Designing a minibinder for a bacterial Lrp/AsnC family transcriptional regulator

The binder covers a surface of this regulator where helix meets strand: a patch of phenylalanines and methionines, bordered by exposed backbone and charged side chains.

The target sequence is: MPAADLDKLDYEILRRLQDDSRTIAETIGAEVGLSAAAVQRRIKRLRHAGVISREVAVIDPPSVGVHMTFIVMVEMERERLEVLDAFRKQVLADSAVQQCYYVTGSADFILVVQCRDMGEFEAFTRRMFFDNGEVRHFTTSVVMDRVKVGLTVPLNGG

The starting binder, which forms two helices, is: SAKEKKKDFIRQLEQIYQELTRRKKYLEENYPGDERAQRLISTIDWKLKVIKAAIEKMAEEMRQ

Co-folded model of the target and the binder:
């Protein structure tokens, strides 16, 4: 997919919104040298173009009782497209999976899984892996510390 | 099989338990009195407790 044609002011706006999307257009404009209206027009264009793809609240997991995070590497028995697609659909439907990546290396998928406790994680592994004959093996790492968690992208350009 | 995958999962949890125990010991020996180390140890202690309970529960289920 080709990158959108972004200028330096677009990057300045994106940088600020990625830090705090509630920052109002007047504040951004004062910092980058644009009117509030000009900032609003650029943001509208960035949303329409899909450069700003989603706007969501970031929730602190322990504050809502989600106390455990796991990194799970999954090896599939077969590399057939329909098997991989079925697994992708299952992952997309499961709210415990925060992220899933189809990767190179010995594993096929890497999952970031968030659960309230070990009981929920056990139930997750049962429904996703134990009862799935297409999963050959999975490996679990328990996250000791969420050192840096986010979906930010480097915005060095302009 | 599901039963084999469950056995392997229990083994993985046992290995994680041993790794956390070793990391706790390292922090205690090398960073006595360090506030950051104390916070990490507290987090490790909680994880050791819940992981051990899960291992014991699943091992008992396998015997039934």
């Amino acid at each position: 997919m080709p990158a959108a044609d972004l200028d330096k002011l677009d990057y300045e706006i994106l940088r600020r919104l990625q830090d705090d999307s509630r920052t109002i257009a007047e504040t951004i404009g004062a910092e980058v040298g644009l009117s509030a209206a000009a900032v609003q027009r650029r943001i509208k264009r960035l949303r329409h173009a899909g450069v700003i793809s989603r706007e969501v609240a970031v929730i602190d997991p322990p504050s809502v009782g989600v106390h455990m995070t796991f990194i799970v590497m999954v090896e599939m028995e077969r590399e057939r497209l329909e098997v991989l697609d079925a697994f992708r659909k299952q992952v997309l439907a499961d709210s415990a999976v925060q992220q899933c990546y189809y990767v190179t290396g010995s594993a096929d998928f890497i999952l970031v899984v968030q659960c309230r406790d070990m009981g929920e994680f056990e139930a997750f592994t049962r429904r996703m892996f134990f009862d799935n004959g297409e999963v050959r093996h999975f490996t679990t790492s328990v996250v000791m510390d969420r050192v840096k968690v986010g979906l930010t992208v480097p915005l060095n350009g302009g | 099989s599901a039963k084999e995958k469950k056995k392997d999962f229990i083994r993985q949890l046992e290995q994680i338990y041993q790794e956390l125990t070793r990391r706790k010991k390292y922090l205690e020996e090398n960073y006595p009195g360090d506030e950051r180390a104390q916070r990490l140890i507290s987090t490790i202690d909680w994880k050791l407790k819940v992981i051990k309970a899960a291992i014991e529960k699943m091992a008992e289920e396998m015997r039934q």

All structures and binding outcomes here are computed predictions, and none has been measured in an experiment. Each trial mutates the running best, initially the starting design. The binder has 64 residues, and every residue named with a higher number belongs to the target.

1. What do A2I and L13I do in the first helix, where Ala2 rests on the target's Phe130 and Leu13 on its Met118? Predicted affinity falls, and the starting design stays. The variant cannot be placed reliably, so no contacts explain the result. Isoleucine branches close to the backbone and may suit these helical sites less well.

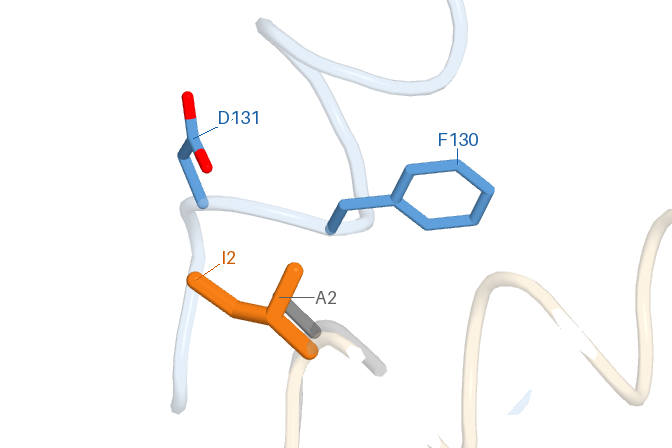
A2I beside target Phe130 and Asp131, with the old side chain gray, the new one orange and target residues blue. The close-ups each come from a single predicted structure, whose polar contacts are dashed; a bond that most other predictions lack is treated as absent in the text.

2. Lys5 lies against Phe130 and hydrogen-bonds to the backbone of Phe129, Asn132 and Val135, while Ile51 in the second helix grazes Met118 and Val142. How do K5G and I51F fare? The pair is disfavored by the calculation and dropped. Its position on the target is uncertain. Glycine cannot supply lysine's side-chain bonds, a plausible cost, though the bulkier Phe51 could also contribute.

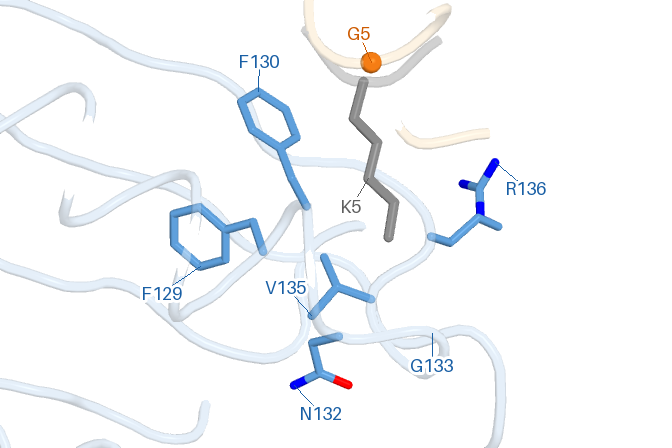
K5G near target Phe129, Phe130, Asn132 and Val135.

3. What follows from A2V and D8I, given that Ala2 touches Phe130 and Asp8 hydrogen-bonds to His137? The result is a predicted loss, and neither is kept. No dependable binding arrangement emerges. Isoleucine cannot make aspartate's bond, and both branched replacements may weaken the helix, but their effects cannot be separated.

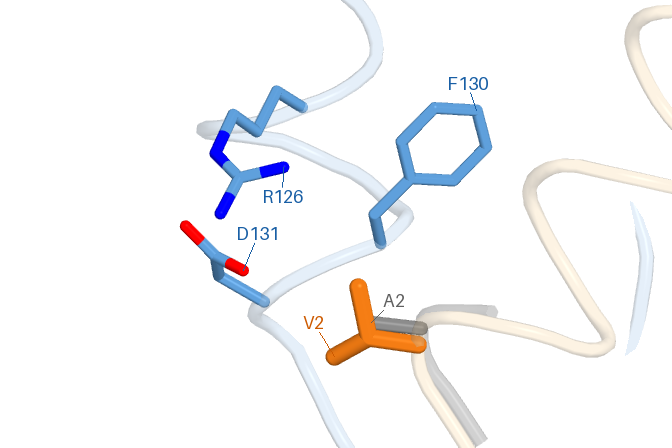
A2V with target Arg126, Phe130 and Asp131.

4. Lys47, in the second helix, lies against Val142 and Met144. What does K47L do? Predicted affinity rises, and this becomes the running best. Leu47 touches the same residues, while Asp8 loses its bond to His137. Leucine probably suits these nonpolar neighbors because it covers them without bringing a charge along.

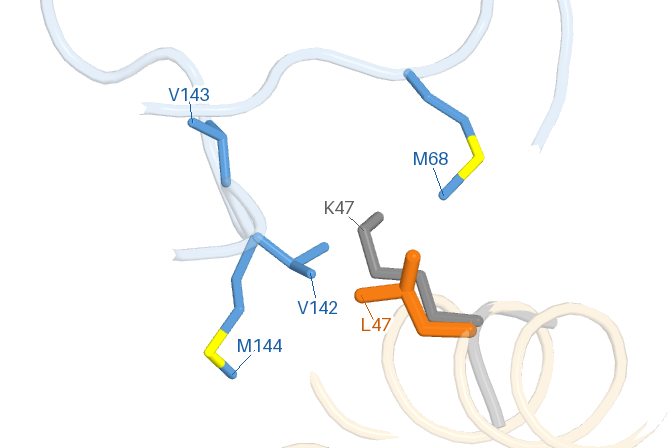
K47L among target Met68, Val142 and Met144.

5. How does the design respond to L20A, at a first-helix leucine that also contacts Met144? Predicted affinity decreases, so Leu20 stays. Ala20 makes no lasting contact with the target, although the bond from Asp8 to His137 returns. Alanine is probably too short to cover the methionine.

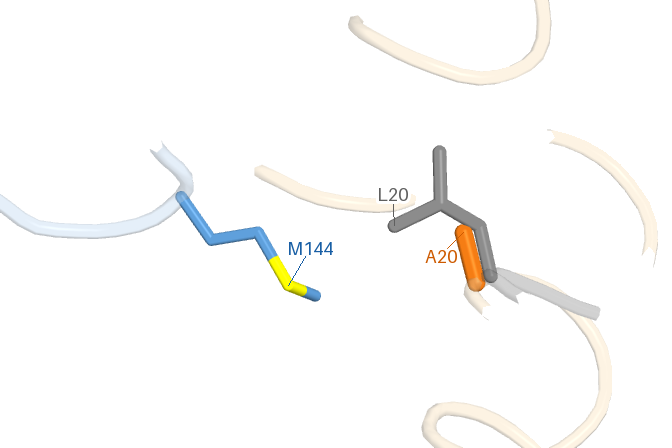
L20A opposite target Met144.

6. With Leu13 on Met118 and Leu20 on Met144, what comes of L13I and L20F? They bring a predicted loss and are set aside. Ile13 still meets Met118, Phe20 reaches both Val142 and Met144, and Asp8 regains its bond, but Leu47 loses Val142. The ring may crowd Leu47 away, though Ile13 could share the blame.

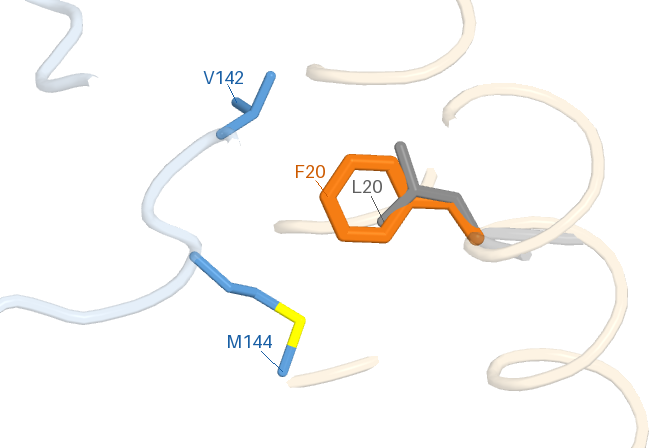
L20F beside target Val142 and Met144.

7. Lys49, in the second helix, has no persistent partner on the target. Does reversing its charge with K49E matter? Predicted affinity is essentially unchanged, and the running best keeps lysine. Glu49 finds no partner either, which suggests that charge at this position has little bearing on the interface.

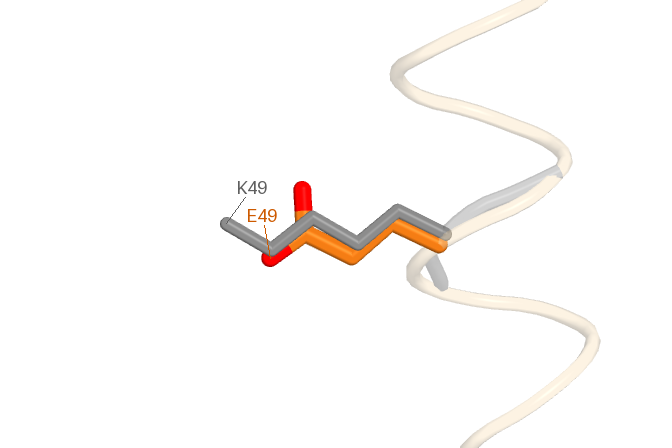
K49E, with no target residue near enough to be drawn.

8. What happens when K5I, I16T and M58W replace the backbone-bonding Lys5, the Ile16 that sits on Val142 and the Met58 that touches Glu122? Predicted affinity falls, and the running best stands. The modelled placement is too uncertain to show new contacts. Removing lysine's amino group may matter, as with glycine earlier, but so may polar threonine or bulky tryptophan.

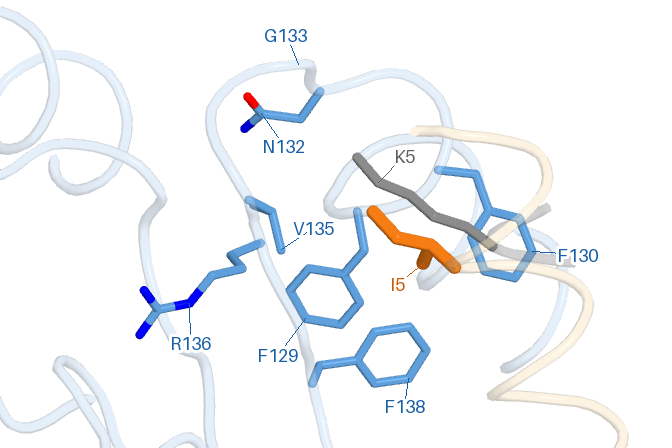
K5I near target Phe129, Phe130, Asn132 and Val135.

9. Ile16 contacts Val142, and Ala54 contacts Met118. How does enlarging both, with I16Y and A54M, turn out? The calculation disfavors the pair, which is discarded. Tyr16 lies on Thr140 and bonds to its backbone, and Met54 touches Met118 and Glu122. Other contacts form too, but Arg23 loses Met144, and Val50 loses Met68 and Met118. The larger side chains may shift the binder away from useful nonpolar contacts.

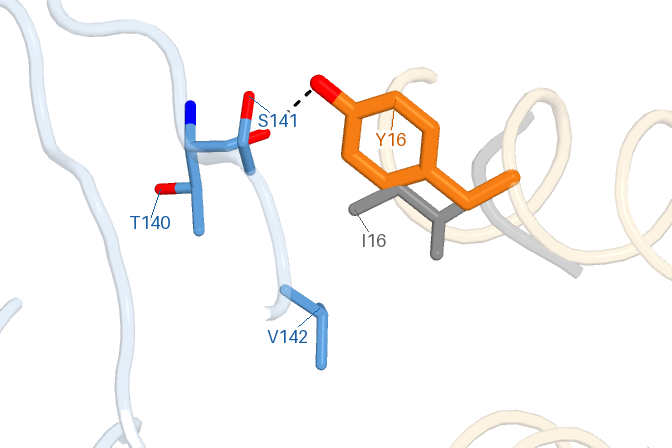
I16Y along target Thr140, Ser141 and Val142.

10. In the second helix, Val50 sits against Met68 and Met118, while Lys57 has no regular target contact. What do V50Q and K57R bring? They give a predicted gain and are both carried forward. Gln50 only brushes Met68, Asp117 and Met118, whereas Arg57 forms a salt bridge with Glu122. Glu61 also pairs with Arg126, and Met58 reaches Phe130. Better charge pairing is a plausible reason, though this trial isolates neither mutation.

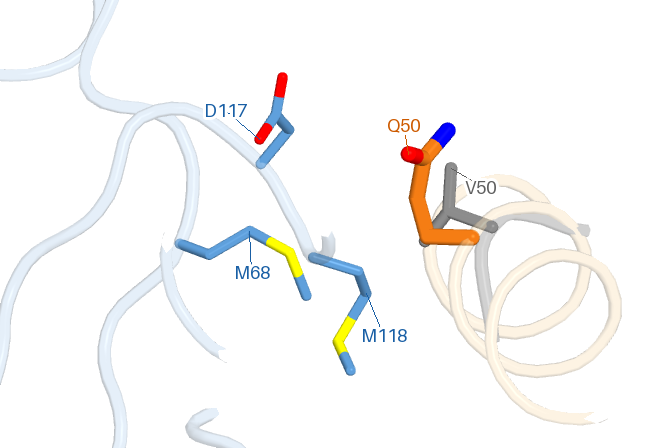
V50Q with target Met68, Asp117 and Met118.

11. What is the effect of L20W and R57H, where Leu20 covers Met144 and Arg57 pairs with Glu122? Predicted affinity decreases, and both are left behind. Trp20 still touches Met144, but His57 hardly reaches Glu122. Despite some new contacts elsewhere, Ile16 loses Val142, and Arg23 and Leu40 lose Met144. Either the missing salt bridge or crowding by tryptophan could be responsible.

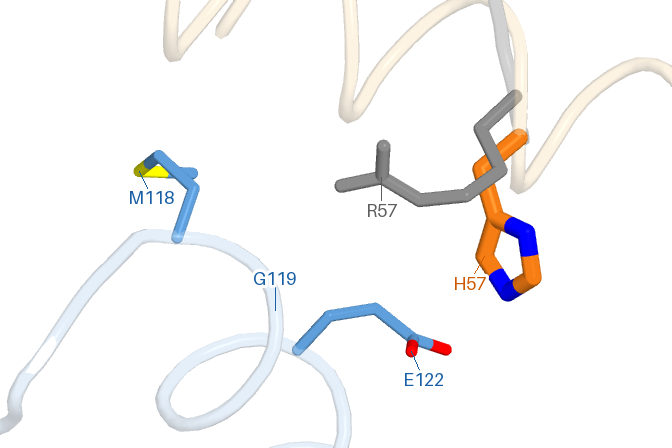
R57H near target Met118, Gly119 and Glu122.

12. Gln12 hydrogen-bonds to the strand backbone at Phe138 and Thr140, and Ile16, a helical turn away, rests on Val142. How do Q12M and I16L compare? The predicted loss is large, and the running best is unchanged. Both new side chains settle on Thr140. Ala2 also leaves Phe130, and Lys5 loses its bonds to Phe129 and Asn132. Methionine cannot reproduce glutamine's bonds, which may unseat the first helix, although Leu16 may contribute.

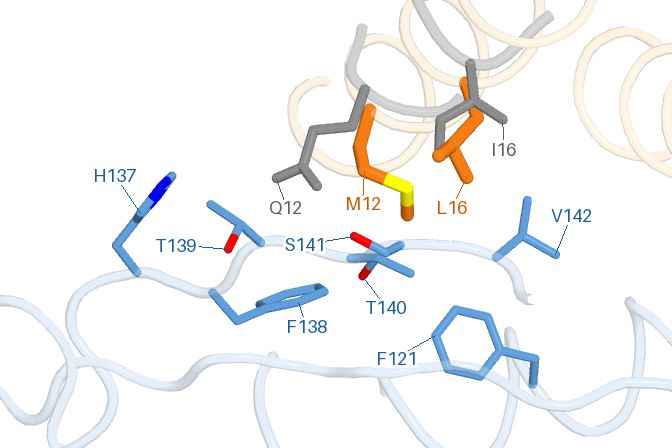
Q12M and I16L along target Phe138, Thr140 and Val142.

13. What about Q12E, at that same backbone-bonding glutamine, together with M58I, where methionine touches Glu122 and Phe130? Predicted affinity falls sharply, so neither is retained. Glu12 contacts Thr139 and bonds to both the backbone and side chain of Thr140, but the Phe138 bond is gone. Ile58 touches only Glu122. Glutamine can donate and accept hydrogen bonds, whereas charged glutamate only accepts, a likely handicap here, though M58I may add to the cost.

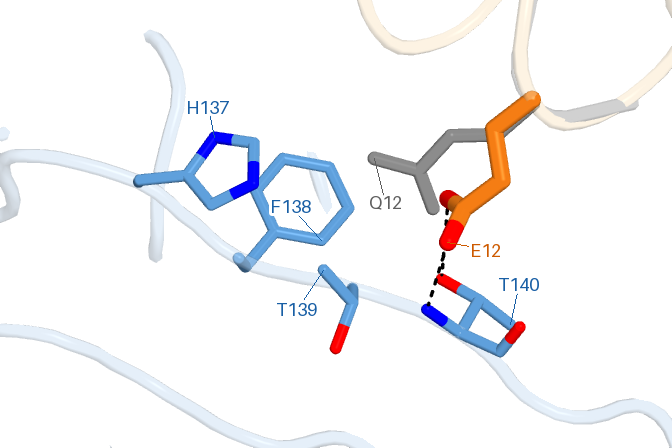
Q12E beside target His137, Phe138, Thr139 and Thr140.

14. Lys6 touches Phe130 near the like-charged Arg126, Phe9 nestles among Phe121, Thr125, Phe130 and Phe138, and Ile16 meets Val142. What do K6V, F9D and I16H do? Predicted affinity decreases greatly, and the set is dropped. The variant has no trustworthy placement from which to read contacts. Putting a charged aspartate into an aromatic pocket is probably costly, but the other mutations cannot be cleared.

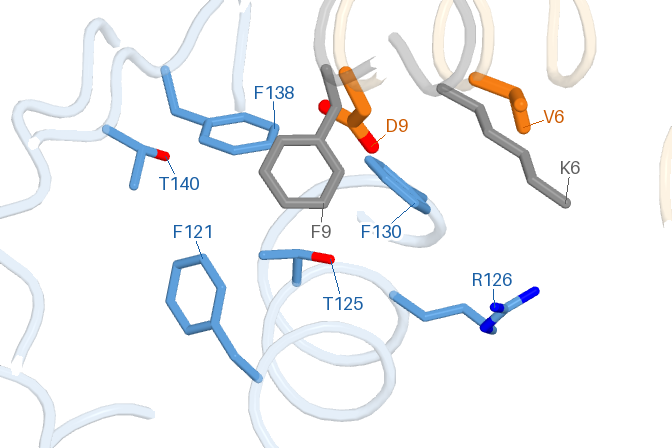
F9D and K6V, laid onto the earlier design's pose, with target Phe121, Thr125, Arg126, Phe130 and Phe138.

15. How does R57M alone fare, replacing the arginine that bridges to Glu122? It is disfavored by the calculation, and Arg57 remains. Met57 holds no stable contact, and Met58 loses Phe130. This single mutation supports the inference that arginine's charge pairing is useful, in keeping with the histidine variant.

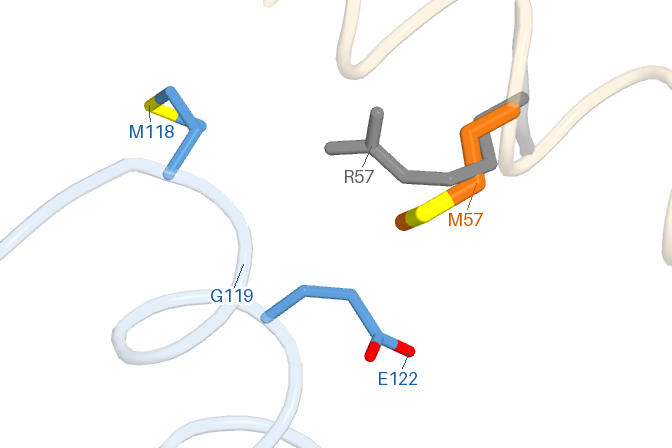
R57M near target Met118, Gly119 and Glu122.

16. Arg36, early in the second helix, makes no sustained contact with the target. What does R36Y change? Predicted affinity increases, and the mutation joins the running best. Tyr36 lies against Asp145 in a target loop and hydrogen-bonds to it, while Leu40 loses Met144. A ring tipped with a hydroxyl probably extends the interface by offering both surface and a polar partner.

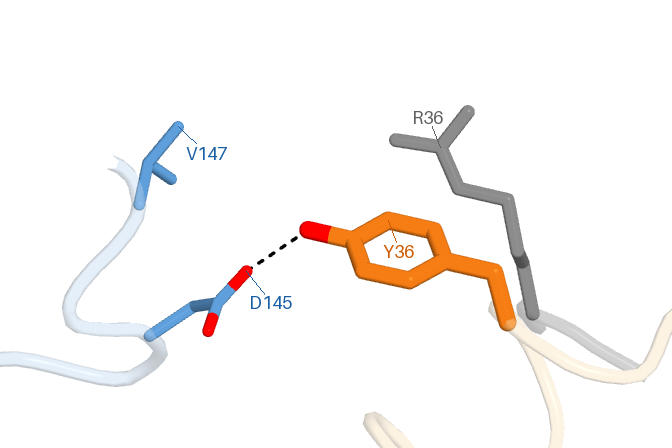
R36Y with target Asp145 and Val147.

17. Ala2 touches Phe130, Trp46 lies on His67 and Met68, and Ala54 meets Met118. What results from A2R, W46F and A54G? The combination is favored by the calculation and kept. Arg2 retains Phe130 and adds a salt bridge with Asp131, Phe46 keeps tryptophan's partners, and Gly54 only skims Met118 and Glu122. Gln50 now presses against Met68 and Asp117 and bonds to the backbone of Met118. The new bridge may help, as may a closer fit from smaller side chains, but no single mutation can take the credit.

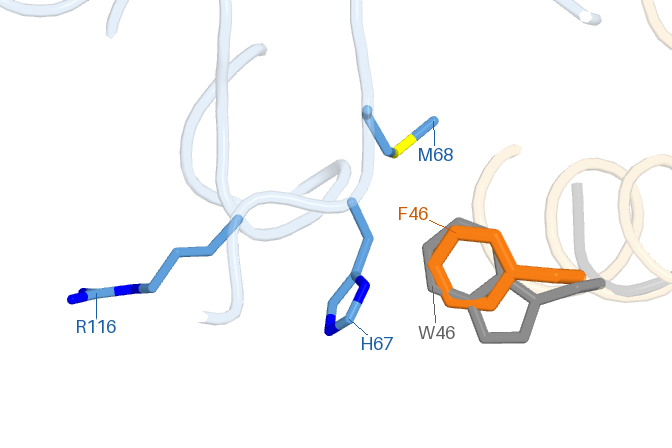
W46F beside target His67, Met68 and Arg116.

The best design overall comes from trial 17 and carries A2R, R36Y, W46F, K47L, V50Q, A54G and K57R. It shows a large predicted gain over the start, and its interface is modelled with confidence.

Its sequence is: SRKEKKKDFIRQLEQIYQELTRRKKYLEENYPGDEYAQRLISTIDFLLKQIKAGIERMAEEMRQ

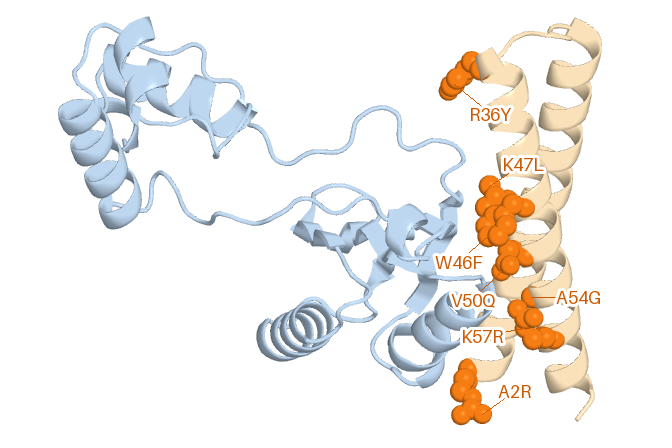
The final complex, with the target pale blue, the binder pale orange and side chains that differ from the start as orange spheres.

The predictions favor a binder with a closely fitted nonpolar center: Phe9 in the target's aromatic pocket, Leu13 on Met118, and Ile16, Leu20 and Leu47 over Val142 and Met144. Single mutations support leucine at positions 20 and 47, while the evidence for the others comes from combinations. The target's exposed backbone appears to want hydrogen-bond donors, supplied by Lys5 and the amide of Gln12.

Around this center, the calculation favors tyrosine at position 36 for Asp145 and arginine at 57 for Glu122. Arg2, Phe46, Gln50 and Gly54 are favored only as members of groups. The predictions argue against shrinking Leu20. They also disfavor combinations that put aromatic rings at positions 16 or 20, a charge at 9 or beta-branched residues at 2 or 13, or that remove the hydrogen-bond donors at 5 and 12.